Mutating a minibinder against a Corynebacterium DUF6973 protein

The starting design was a 72-residue minibinder that laid two strands and a helix against a largely helical, hydrophobic patch of a DUF6973 domain-containing protein from Corynebacterium. Nothing here was measured: structures and outcomes alike were computed.

Target sequence: MDPYRIYIQGLEMLSCIALVDVVSCGIANQAATTASMEAQNRFPGATSLHNGKGDVFRHCSWNALMTMRIGADAAERIATNHETVAQGPADETSMDLYNNAQGRFLGFAFASSGDEASALNQCALWASIGLLSPLS

Starting binder: QEATLRVVDAAGDDELLLEFVLLDGDRVRLHLYDGDGKPLAEYTFSTFDDATEKAREAIAEFRREAARRRAA

This is the structural model for those sequences.
Amino acid sequence: MDPYRIYIQGLEMLSCIALVDVVSCGIANQAATTASMEAQNRFPGATSLHNGKGDVFRHCSWNALMTMRIGADAAERIATNHETVAQGPADETSMDLYNNAQGRFLGFAFASSGDEASALNQCALWASIGLLSPLS
Amino acid sequence: QEATLRVVDAAGDDELLLEFVLLDGDRVRLHLYDGDGKPLAEYTFSTFDDATEKAREAIAEFRREAARRRAA
């Protein structure tokens, strides 16, 4: 099991459904799986996947995919809820929220074309050149 | 939801604000401001890749200038 994947489960899933709806939360979880796999493929390694370039790419691509599939408002609610429930260190939470917003912007930019591959490629570029904020 | 994203890069006491604005026709406008909000530059690009490249150049230049100030 990849310990750095994004996955919505348990009480988080219940709060997600209450914030948006069950279909959107299911789509969000499918998007999280895609984002987590792509992060491992493009930015492998524990240092990268934990607070590094892989981590920022994962958050960016998850939010881009959600924005394109279920809209920016639902994506924001789901991603913010994920960070709230995680109760992680404050600096990691702030960085994740920052990278999430960048992903939603990129997803919104490519939403009309439906070109998810380009949105993810842009997330990878932004992660690589320091436009996303890793801790490590 | 607005079609604008603001990104801050910091080096020591210096800050660079980058503002990406989505325009019609897949165009992207990039605004640069200093830490006091003073406008530094404005660009319009026909692709995201060009906007991203300009942002990379701006960040690299900003970090170089900040490093020079700290070394002086």

From the binder's first strand, L5 lay against target Q102, F105 and W126. On its second strand, F20 met target F105 and W126, while L22 covered F105, F108 and A109. From the binder's first helix, F48 nestled among target F105, L106, A109, F110, Q122 and W126. Binder D49 hydrogen-bonded to target Q122, and binder T52 to both Q122 and W126. Farther along, binder R56 and I59 rested on target I129 and L131, respectively. Each mutant was made from, and compared with, the best design so far, called the reference.

1. D49L was predicted to make the binder bind far worse. The helix aspartate had hydrogen-bonded to target Q122, and the mutant could not be placed reliably. Leucine is similar in size but its side chain cannot accept a hydrogen bond, so losing that polar pairing was the likely cost.

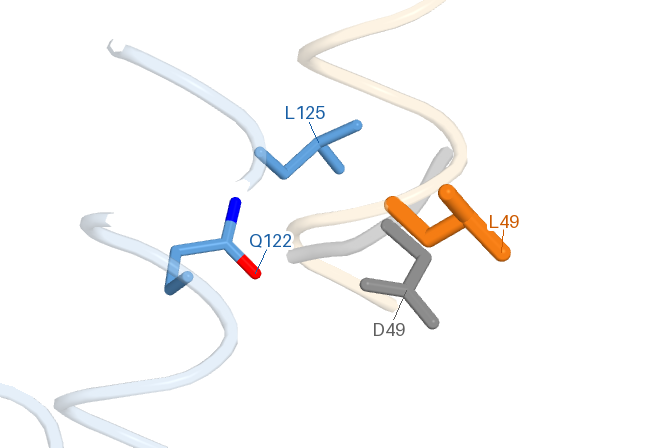
D49L beside target Q122 and L125, with the old side chain gray, the new one orange and target residues blue. Each close-up shows one of several predicted models, with close polar atoms joined by dashes; only those that persist from model to model count as bonds in the text.

2. With A55G in place, the binder fell far short of the reference in predicted binding. This helix alanine had only grazed target L131, yet the glycine mutant found no convincing pose. So light a contact hardly explained the loss; glycine may instead have weakened the helix.

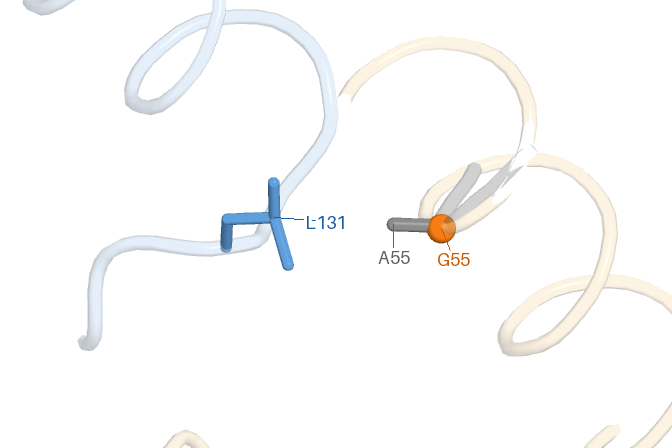
A55G laid onto the earlier design's pose, near target L131.

3. For I59R, predicted affinity decreased relative to the reference. The isoleucine had rested on target L131, and with arginine the binder's placement became uncertain. A long, charged side chain was probably a poor partner for that leucine.

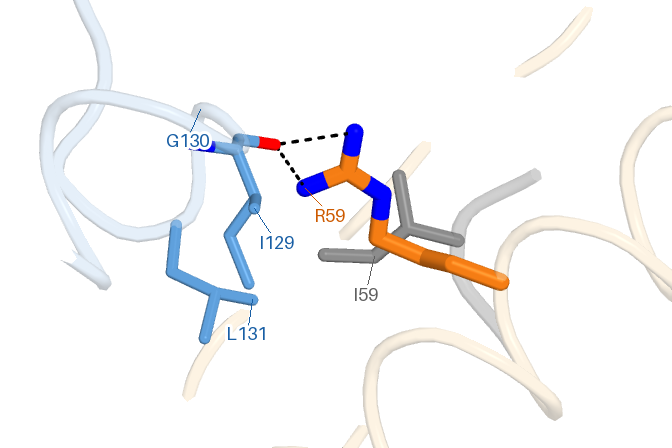
I59R with target I129, G130 and L131.

4. The computed affinity of L5T came out far ahead of the reference. Threonine kept the leucine's contacts with target Q102, F105 and W126 and added a hydrogen bond to Q102. It plausibly suited this mixed site by offering a hydroxyl to the amide and a methyl to the aromatic rings, and its branched side chain also favors strands. L5T became the reference.

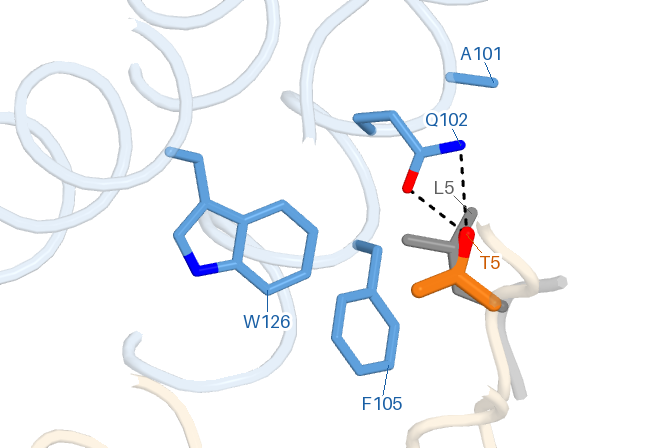
L5T among target A101, Q102, F105 and W126.

5. R56F greatly loosened the binder's modelled grip. Phenylalanine lay against target I129 just as arginine had, but one helical turn away, binder T52 lost its contact with target L125. The rigid ring may have fitted less easily than arginine's flexible chain, which can pack while leaving its charged tip in water.

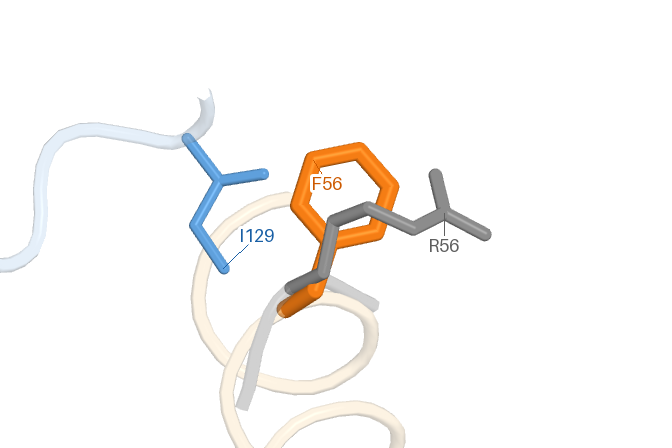
R56F next to target I129.

6. The takeaway for R56W was that predicted binding deteriorated sharply. Tryptophan also kept the contact with target I129, so the contacts did not explain the drop. Taken together, the two aromatic mutants suggested that arginine's flexibility or charge mattered more than added hydrophobic surface.

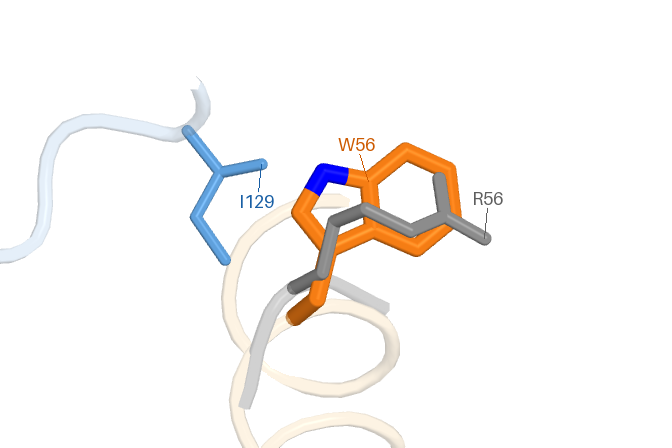
R56W next to target I129.

7. A55F was expected to make the design a far poorer binder. Where alanine had just brushed target L131, phenylalanine left the complex without a trustworthy arrangement. The ring may have needed more room than this part of the helix offered, whereas glycine had perhaps given too little support.

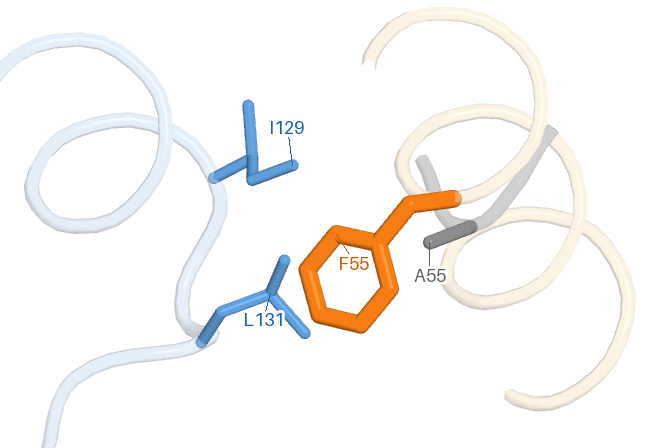
A55F laid onto the earlier design's pose, with target I129 and L131.

8. With L22V in place, the binder appeared to roughly match the reference in predicted binding. The shorter valine on the second strand still met target F105 and A109 but no longer reached F108, which suggested that this contact was dispensable. The reference kept its leucine.

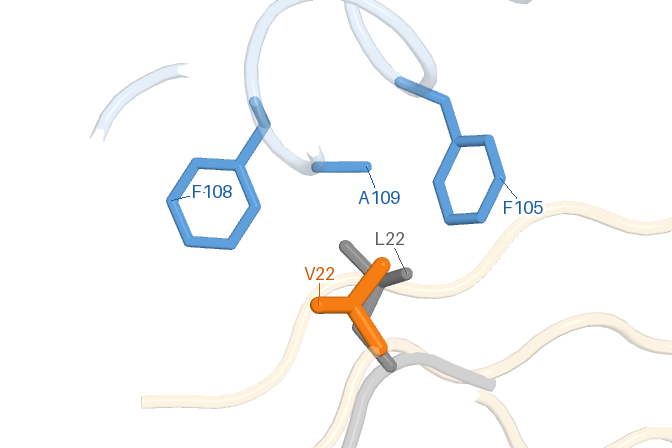
L22V facing target F105, F108 and A109.

9. For A3W, computed affinity fell below that of the reference. In the binder's N-terminal loop, alanine had lain on target F108, whereas tryptophan spread across Y98, A101, Q102, F105 and W126. Binder Q1 moved onto target F105 and F108. Binder T5 gained a hydrogen bond to target Y98 but lost its bond to Q102 and its packing on Q102 and F105. The indole seemed to have displaced the threonine from a better arrangement.

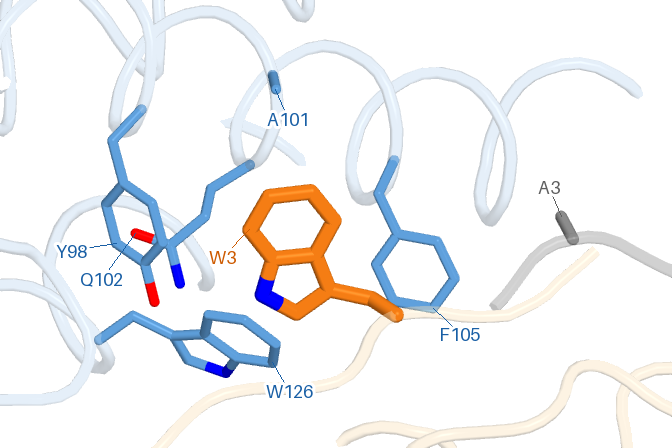
A3W with target Y98, A101, Q102, F105 and W126, the old binder laid onto the new pose.

10. The predicted affinity of F20E came out far behind the reference. In the reference, this phenylalanine sat against target F105, W126 and L131; with glutamate, no dependable binding mode emerged. Burying a carboxylate among those nonpolar side chains would presumably have been costly.

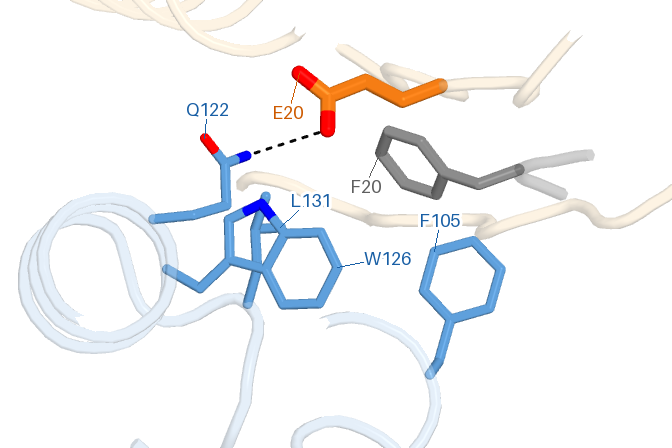
F20E with target F105, Q122, W126 and L131.

11. T4G slackened the binder's computed hold considerably. The first-strand threonine had made only glancing contact with target F105, while glycine formed backbone hydrogen bonds to Y98 and Q102. Binder Q1 settled on target F105 and F108, and binder A3 on F105. As with A3W, binder T5 lost its bond to target Q102 and its packing on Q102 and F105. Glycine probably let the strand shift, and the new contacts did not compensate.

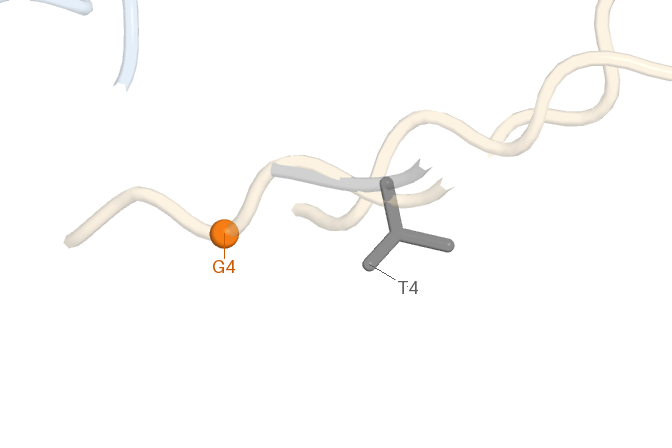
T4G with the old binder laid onto the new pose and no target residue close enough to be drawn.

12. For D9I, the upshot was that predicted binding improved. The first-strand aspartate had made no lasting contact with the target, and isoleucine merely skimmed target G130. That touch seemed too light to explain the gain, which may have come from isoleucine's preference for strands or from removing a charge at the interface rim. D9I joined L5T in the reference.

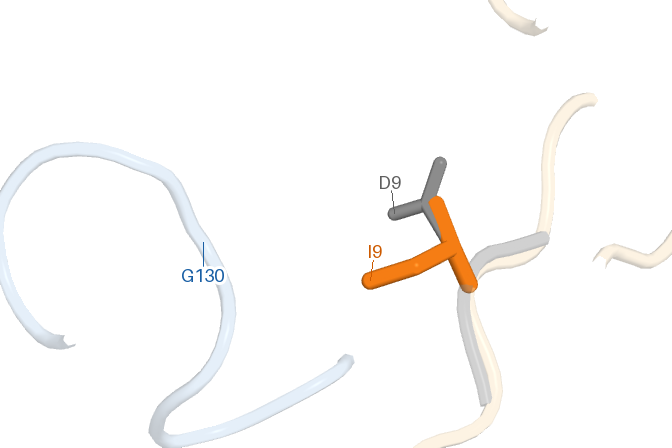
D9I near target G130.

13. A10I was predicted to make little difference to binding. Neither alanine nor isoleucine at this first-strand position engaged the target consistently, so the extra hydrophobic bulk apparently had nothing to work on. The mutation was not kept.

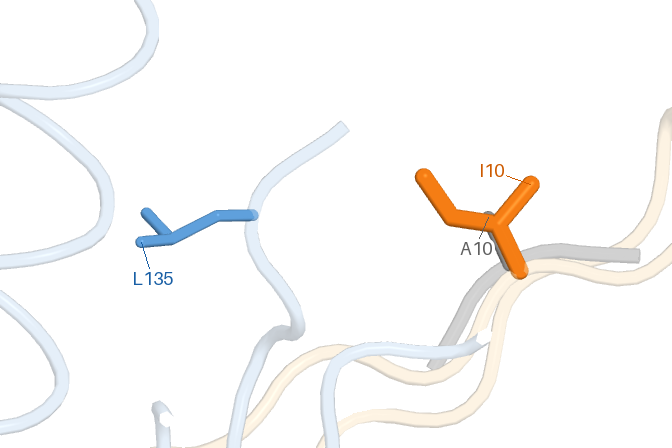
A10I with target L135.

14. With E2F in place, the binder ran about level with the reference in modelled affinity. The loop glutamate had lightly touched target F105 and F108, and phenylalanine found no stable contact despite those nearby rings. The position seemed to contribute little, and glutamate stayed.

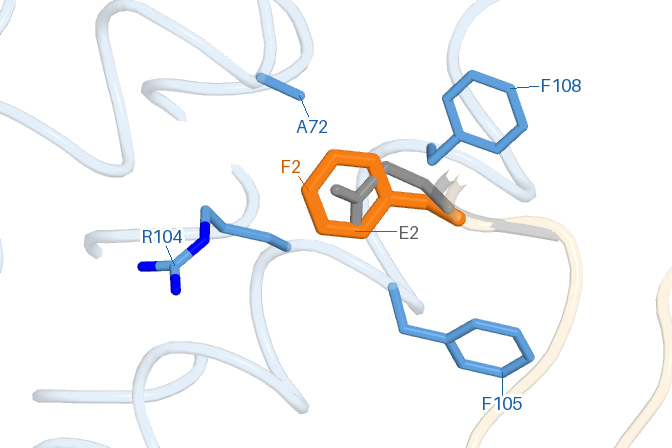
E2F with target A72, R104, F105 and F108.

15. For V7I, predicted affinity roughly matched the reference. The first-strand valine lay on target L131, and isoleucine kept that contact while also reaching W126. Either branched hydrophobic side chain appeared adequate, and valine was retained.

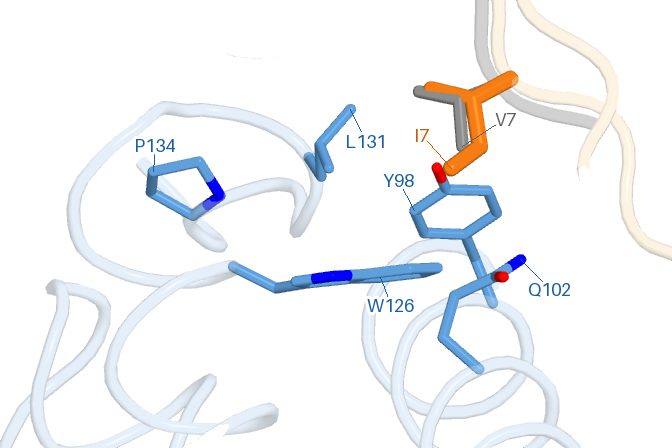
V7I with target Y98, Q102, W126, L131 and P134.

16. The computed affinity of A55L trailed the reference by a wide margin. Alanine had sat at the edge of target L131, but the mutant adopted a different pose, with leucine against target I17 and A18. Like phenylalanine, leucine may have been too large for the original arrangement. With glycine also disfavored, this position seemed to need a small residue that supports a helix.

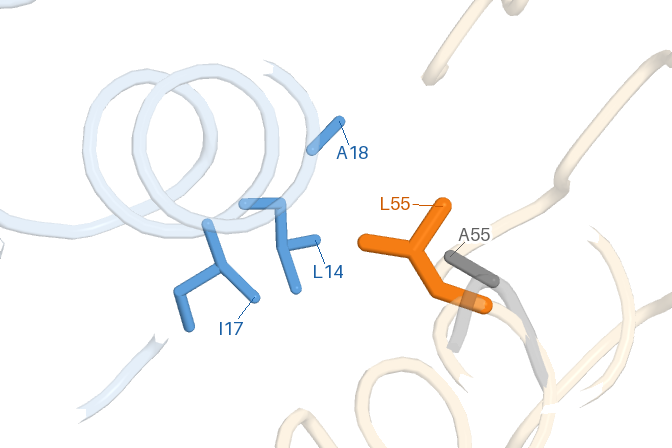
A55L with target L14, I17 and A18, the old binder laid onto the new pose.

The best design overall was L5T/D9I, which had a confidently modelled interface and was predicted to bind far better than the start.

Final binder: QEATTRVVIAAGDDELLLEFVLLDGDRVRLHLYDGDGKPLAEYTFSTFDDATEKAREAIAEFRREAARRRAA

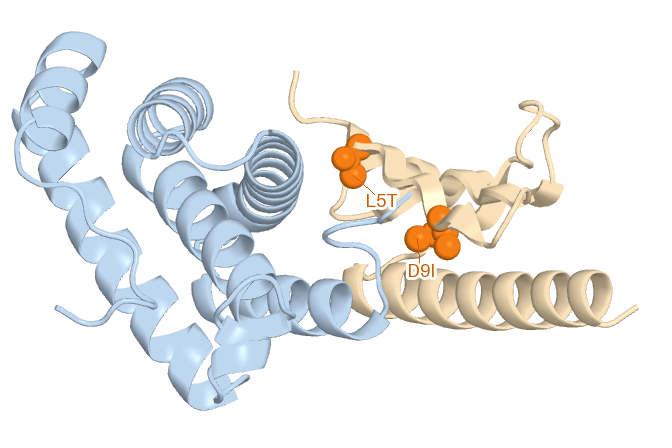
The final complex, with the target pale blue, the binder pale orange and the L5T/D9I side chains as orange spheres.

The predictions favored a binder that covered target F105, W126 and their neighbors with nonpolar side chains while pairing with the flanking glutamines. On the binder, that meant aromatic F20 and F48 in the center, though F48 was never varied, and aliphatic residues at 7, 22 and 59. The polar partners were binder T5 for target Q102, binder D49 for target Q122, and the untested binder T52 for target Q122 and W126. Alanine was preferred at binder position 55, arginine at 56 and isoleucine at 9, while the mutations at 2 and 10 mattered little.

The predictions argued against charge at binder positions 20 and 59, leucine at 49, aromatics at 56, bulk at 3 or 55, and glycine at 4 or 55. New contacts alone did not raise predicted affinity, least of all when they came at the expense of binder T5's hold on target Q102 and F105.